A proline in a loop of the target, the UPF0125 protein F4029_05490 from Gammaproteobacteria, lay nestled among the side chains of the starting nanobody. Every structure and outcome described here was computed, and none was checked by experiment.

Target sequence: MKVEVICATAEAVSAEILDLPEGTPLGEAVRASRFASTPAAAYAVFGKVANADRVLEDGDRIELLRELVIDPKNARRLRADDAASSRQ

Starting nanobody, numbered sequentially rather than by an antibody scheme: QVQLQESGGGLVQAGGSLRLSCAASRSLSGNYFMNWYRQPPGMQRELVATIFSSGNTIYADSVKGRFTISRDRARNTVYLQMNSLKPEDTGVYYCNAKVYDYARGGFDDYWGQGTQVTVSS

Predicted structure:
Amino acid sequence: MKVEVICATAEAVSAEILDLPEGTPLGEAVRASRFASTPAAAYAVFGKVANADRVLEDGDRIELLRELVIDPKNARRLRADDAASSRQ
Amino acid sequence: QVQLQESGGGLVQAGGSLRLSCAASRSLSGNYFMNWYRQPPGMQRELVATIFSSGNTIYADSVKGRFTISRDRARNTVYLQMNSLKPEDTGVYYCNAKVYDYARGGFDDYWGQGTQVTVSS
Repeated sequence: MKVEVICATAEAVSAEILDLPEGTPLGEAVRASRFASTPAAAYAVFGKVANADRVLEDGDRIELLRELVIDPKNARRLRADDAASSRQ
Repeated sequence: QVQLQESGGGLVQAGGSLRLSCAASRSLSGNYFMNWYRQPPGMQRELVATIFSSGNTIYADSVKGRFTISRDRARNTVYLQMNSLKPEDTGVYYCNAKVYDYARGGFDDYWGQGTQVTVSS
């Protein structure tokens, strides 16, 4: 199973393709990647927020979302944008 | 480099049990995970079980509830406990380690030589 892990900073995008066992959960994929120690506020799969327990499928793309200042309005807006993207 | 050596294979009657061992030549740390694969006669190699460095495990559907992967970090050894064995479990069992190489930016694959498991009806 091949999956992609992406971490975007203000200055660059880093990506890694991993060959992982079928049934690997998202959290283990991140732990197995070069981003294992990279701080993340959340994870997304194809732009939709996902938790560490999500079972991955071949071709999934995991994004590490950078730590955000905790503000309920910003967190709600981020979720709304993510939900809007997933309608397509 | 890591050398892997499997042991514990053999002939067993259906319903029986075996425990396979995979000894690593050194301790593993960082970003790595260990797998058991098997190759049934005349078929391609298939994943059986995985243990991540976290201790989390996954299993092929065909072995869930019957097989257990575990690790003894002090002995650098991974085990596969196989219970309620069936003739379809017959095959060569391979230990595999995937170890992340930070300098190269990818996984190095290490394979054992394999151990034969034969389950008679």

That proline, target Pro21, met binder Phe33, Leu47, Thr50 and Ile58. Elsewhere, CDR2 hydrogen-bonded to Glu28 on a target helix, and CDR3 reached Glu16 on a target strand. Each step made one mutation in the running best, initially the starting design.

After p.Phe52Ile in CDR2, the first step, the binder showed a large loss in predicted affinity relative to the running best. Phe52 had rested against target Thr24 and Glu28, and the variant had no reliable pose. Isoleucine is also hydrophobic, but its branched chain probably could not replace the flat face of a ring.

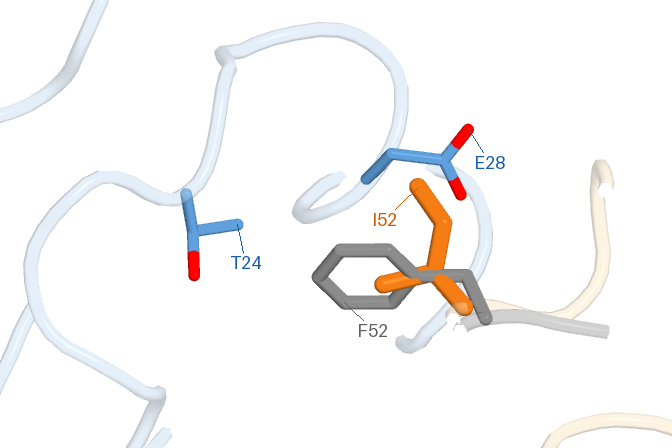
p.Phe52Ile overlaid on the earlier pose near target Thr24 and Glu28, with the old side chain gray, the new one orange and target residues blue. Each close-up shows one of several predicted models, with close polar atoms joined by dashes; the discussion ignores those that don't recur across predictions.

The binder with p.Ser54His, also in CDR2, was predicted to bind far less avidly than the running best. Ser54 had hydrogen-bonded to target Glu28. Histidine can donate such a bond too, but its ring may have been too bulky here, and no convincing complex emerged.

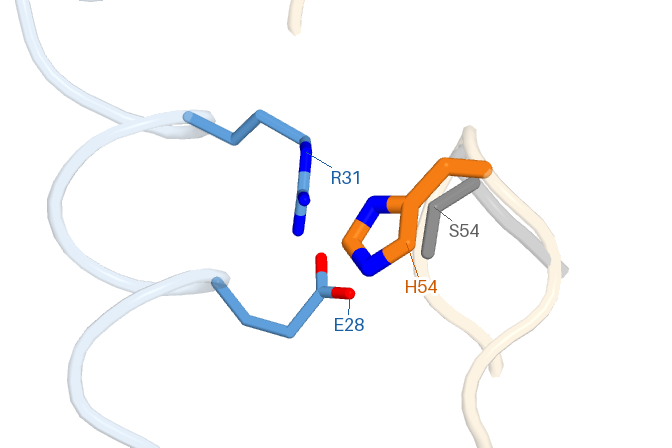
p.Ser54His overlaid on the earlier pose, with target Glu28 and Arg31.

In CDR1, p.Asn31Ile was expected to weaken binding severely. Binder Asn31 had touched target Ala32 and hydrogen-bonded to the backbone of target Ser33. An isoleucine side chain cannot make that bond, which may explain why this variant could not be placed with confidence.

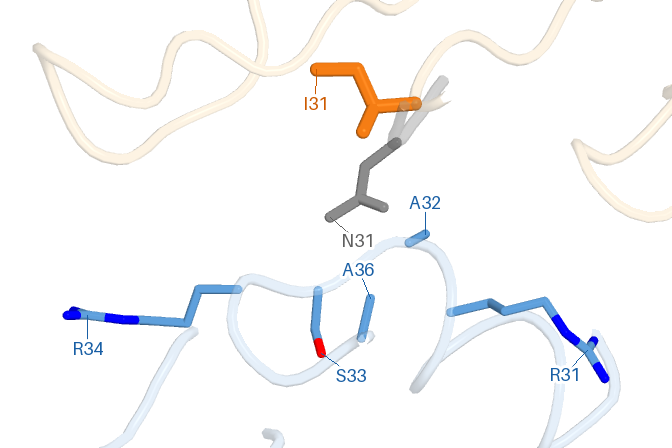
p.Asn31Ile overlaid on the earlier pose, with target Arg31, Ala32 and Ser33.

The CDR2 mutation p.Ile58Ala yielded a binder modelled to grip much less firmly than the running best. Ile58 had covered target Pro21 and Gly23. With only a methyl group left, much of that nonpolar cover was presumably gone, and the pose became uncertain.

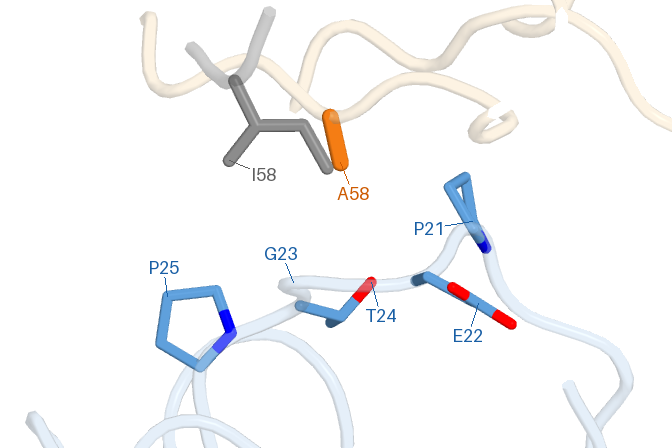
p.Ile58Ala beside target Pro21 and Gly23.

After p.Phe107Trp in CDR3, computed affinity fell far below that of the running best. Phe107 had leaned on target Ala32, whereas the tryptophan variant found no dependable position. The larger double ring may have crowded the space.

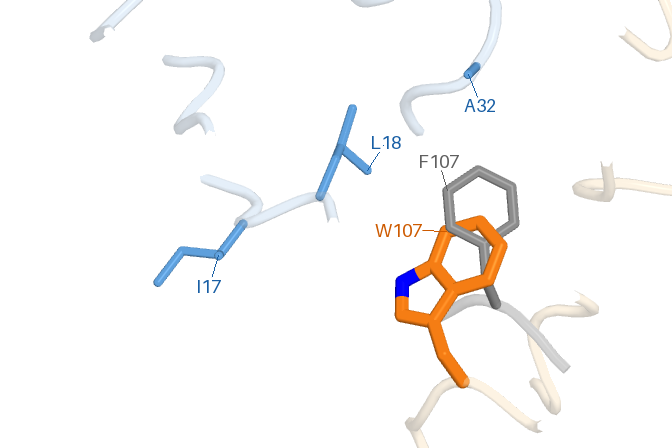
p.Phe107Trp beside target Leu18 and Ala32.

With p.Tyr100Phe in CDR3, the binder was expected to bind far less avidly than the running best. Tyr100 had lain against target Glu16 and Arg34 and hydrogen-bonded to Glu16. Removing just the hydroxyl left no trustworthy pose, suggesting that the glutamate needed a polar partner.

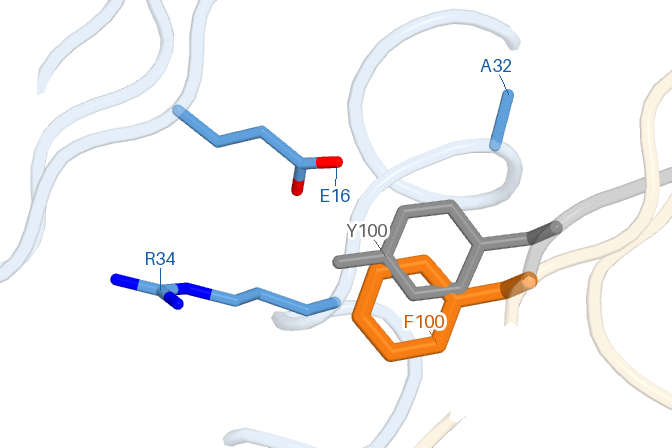
p.Tyr100Phe beside target Glu16 and Arg34.

The mutation p.Ile58Thr was predicted to weaken binding greatly. Threonine keeps the branching of isoleucine but is shorter and more polar, so it probably covered target Pro21 and Gly23 poorly. Its placement on the target was unresolved.

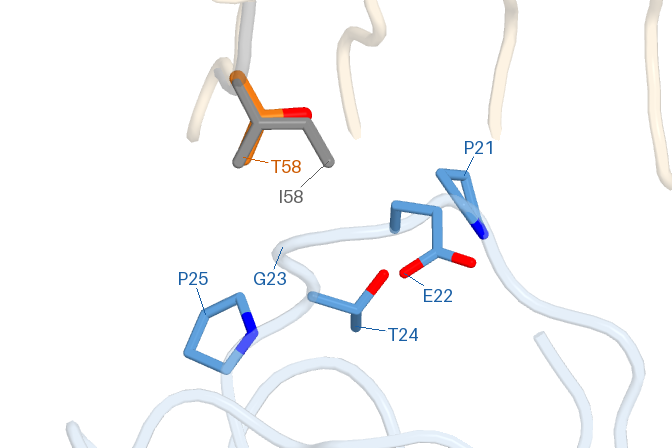
p.Ile58Thr overlaid on the earlier pose, with target Pro21 and Gly23.

Next, p.Ser54Arg yielded a binder whose predicted grip was far looser than that of the running best. Arginine could in principle turn the serine's hydrogen bond to target Glu28 into a salt bridge, yet no credible pose appeared. As with histidine, size was a plausible obstacle.

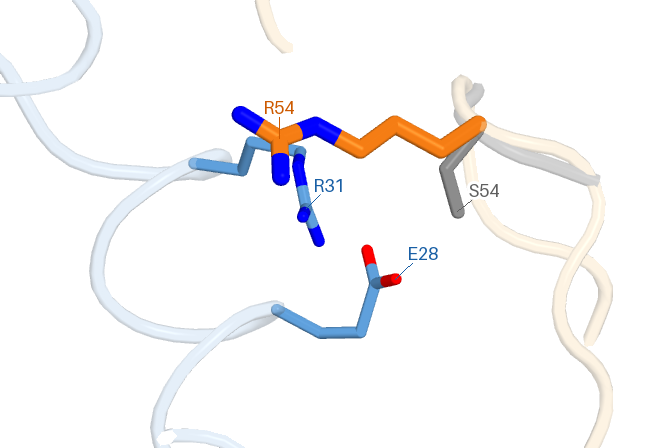
p.Ser54Arg overlaid on the earlier pose, with target Glu28 and Arg31.

After p.Asn31Val, the binder showed a steep loss in modelled affinity against the running best. Valine, like isoleucine, lacks the amide that had reached the backbone of target Ser33. Its smaller size did not help, and the complex was again poorly defined.

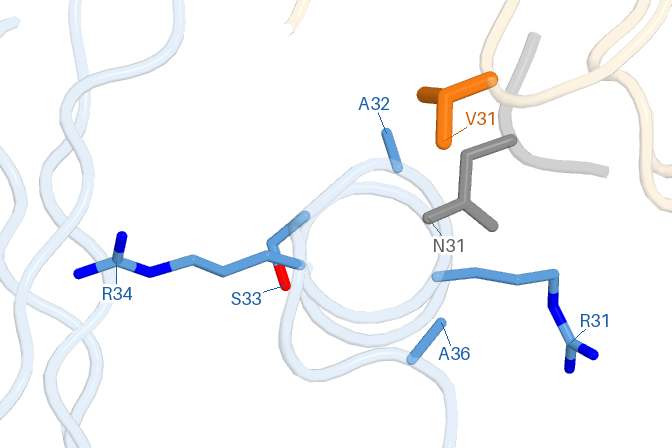
p.Asn31Val beside target Arg31, Ala32 and Ser33.

The binder with p.Ile58Asp was computed to bind much less avidly than the running best. A carboxylate replaced the hydrocarbon over target Pro21 and Gly23, and no firm pose resulted. Taken with alanine and threonine, this suggested a need for a sizeable nonpolar side chain.

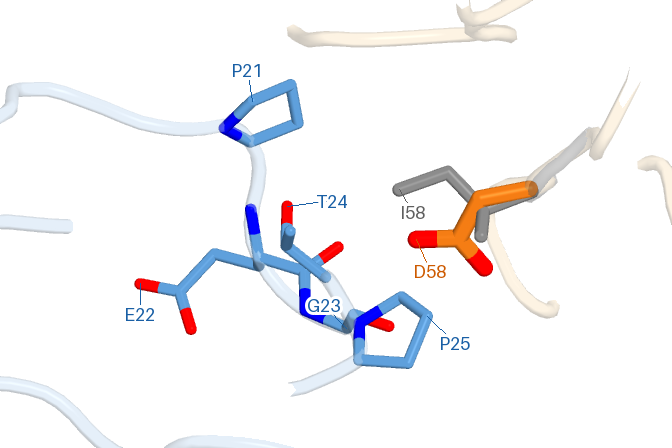
p.Ile58Asp overlaid on the earlier pose, with target Pro21 and Gly23.

The mutation p.Phe52Asn was expected to weaken binding sharply. A small amide replaced the ring against target Thr24 and Glu28, leaving the pose in doubt. Since neither a polar nor an aliphatic substitute had served, the broad aromatic surface seemed to matter.

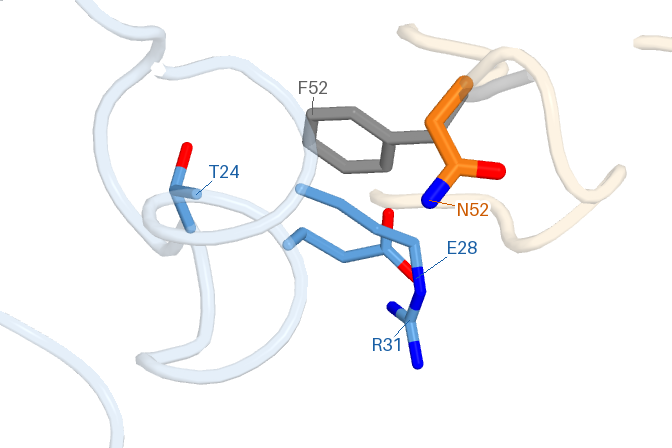
p.Phe52Asn overlaid on the earlier pose, with target Thr24 and Glu28.

In CDR1, p.Phe33Tyr yielded a binder predicted to grip far less firmly than the running best. Binder Phe33 had sat against target Leu20 and Pro21, and the variant could not be positioned reliably. The added hydroxyl may have found neither room nor a partner on that nonpolar patch.

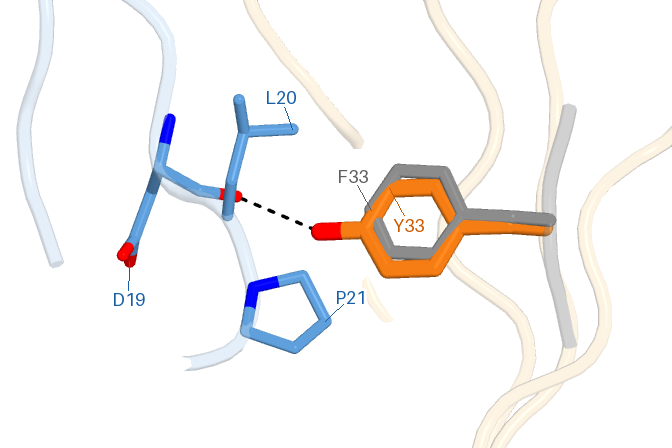
p.Phe33Tyr beside target Leu20 and Pro21.

After p.Asn31Met, predicted affinity dropped far below that of the running best, again without a believable pose. Methionine is flexible and unbranched, so branching alone could not explain the earlier losses here. In this design, aliphatic side chains apparently offered too little to replace the bond to the backbone of target Ser33.

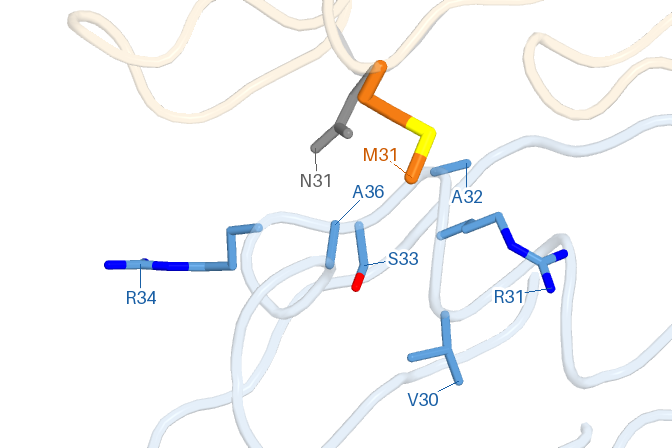
p.Asn31Met overlaid on the earlier pose, with target Arg31, Ala32 and Ser33.

The binder with p.Tyr100Arg was predicted to bind more avidly, and it became the running best. The tyrosine's hydrogen bond and packing gave way to a salt bridge with target Glu16. Charge pairing probably drove the gain, consistent with the loss seen when phenylalanine offered that glutamate no partner. Elsewhere, binder Phe107 gained contact with target Leu20, while binder Asn31 lost its bond to the backbone of target Ser33.

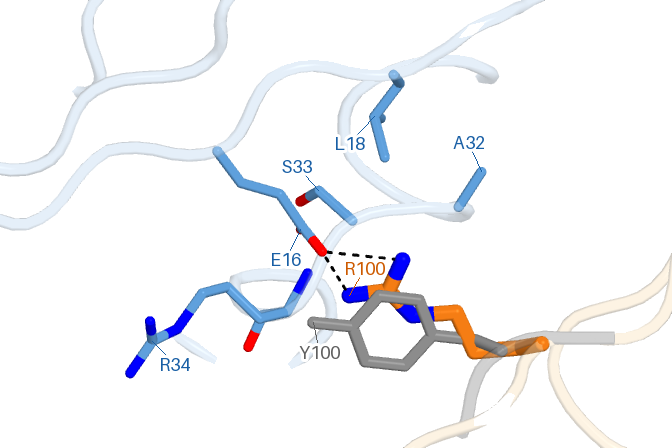
p.Tyr100Arg beside target Glu16, Ala32 and Arg34.

Added to that design, p.Phe107Leu was expected to improve binding, and it was carried forward. Phe107 had by then been touching target Leu18 and Leu20, and leucine kept only Leu18. However, binder Phe52 now reached target Pro25, Lys98 hydrogen-bonded to the backbone of target Asp19, and Arg100 lay against target Arg34, although binder Asn56 stopped packing against Glu28. A smaller side chain may have let the surfaces settle together, which would also fit the loss with tryptophan.

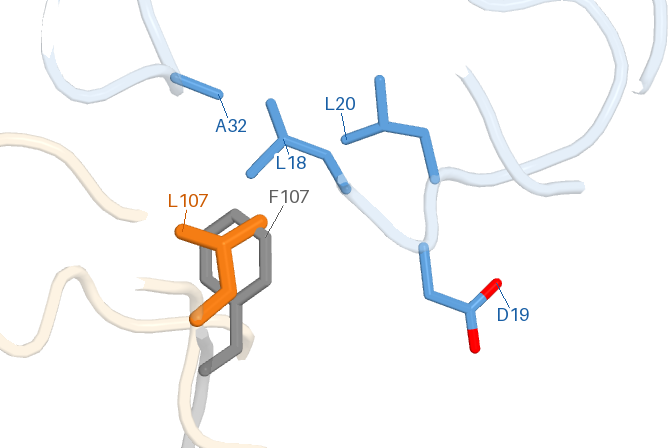
p.Phe107Leu beside target Leu18, Asp19 and Leu20.

The mutation p.Arg100Leu yielded a binder modelled to grip less firmly than the running best, so arginine stayed. Leucine still touched target Ser33 and Arg34, but lost the salt bridge to Glu16 and a hydrogen bond to the Ala32 backbone. Binder Phe33 gained contact with target Ala32 and Lys98 formed a salt bridge with target Asp19, while binder Asp109 came close to that same negative charge. Those gains apparently could not make up for the polar contacts lost at position 100.

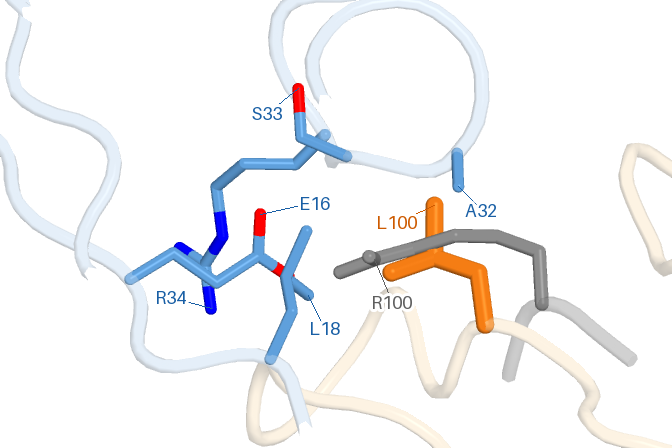
p.Arg100Leu beside target Glu16, Ser33 and Arg34.

After p.Asn31Tyr, the binder showed a gain in predicted affinity over the running best, and the mutation was kept. Binder Asn31, which by then hydrogen-bonded to the backbone of target Arg31, gave way to a ring lying against target Arg31 and Ala32. That broad contact seemingly outweighed both the lost bond and the approach of binder Asp109 to target Asp19. The aliphatic substitutes had been tried in the starting design, so the difference could reflect the changed surroundings as well as the ring.

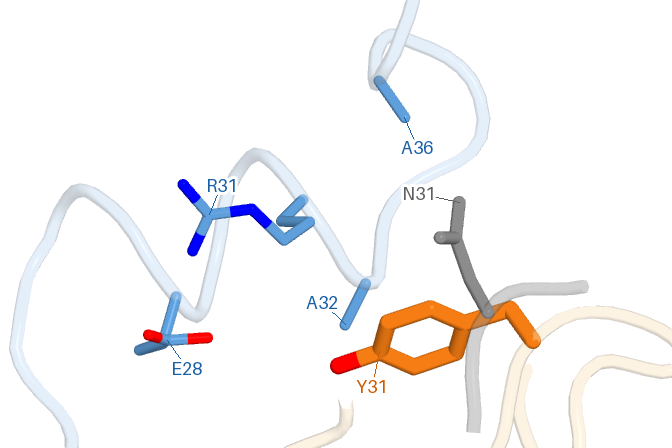
p.Asn31Tyr beside target Arg31 and Ala32.

The best design overall combined p.Tyr100Arg, p.Phe107Leu and p.Asn31Tyr. It was predicted to bind far better than the start, with a confidently modelled interface.

Final sequence: QVQLQESGGGLVQAGGSLRLSCAASRSLSGYYFMNWYRQPPGMQRELVATIFSSGNTIYADSVKGRFTISRDRARNTVYLQMNSLKPEDTGVYYCNAKVRDYARGGLDDYWGQGTQVTVSS

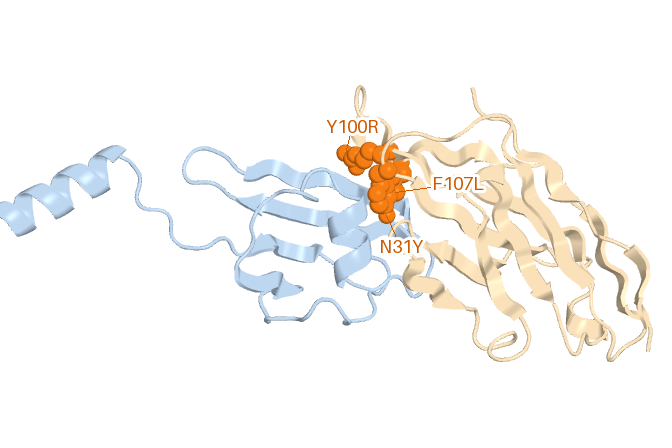
The whole final complex, with the target pale blue, the binder pale orange and the side chains that differ from the start as orange spheres.

For this target, the predictions favored nonpolar cover over the loop from Leu20 to Pro25, supplied by binder Phe33, Phe52 and Ile58, with the untested Leu47 and Thr50 also meeting Pro21. They favored a small hydrogen-bond donor, serine, at binder position 54 for target Glu28, and arginine at 100 for target Glu16. Leucine suited position 107, against target Leu18, and tyrosine suited position 31, against target Arg31 and Ala32, at least once the CDR3 mutations were present. In the final model, binder Lys98 also paired with target Asp19 and the Gly106 backbone bonded to Glu16, while binder Asp109 near Asp19 remained a possible repulsion.

The predictions disfavored extra bulk at binder positions 54 and 107, a hydroxyl on the ring at 33, loss of the ring at 52, and smaller or polar residues at 58. They also went against aliphatic residues at 31 in the starting design, and against side chains at 100 that left target Glu16 without a polar partner.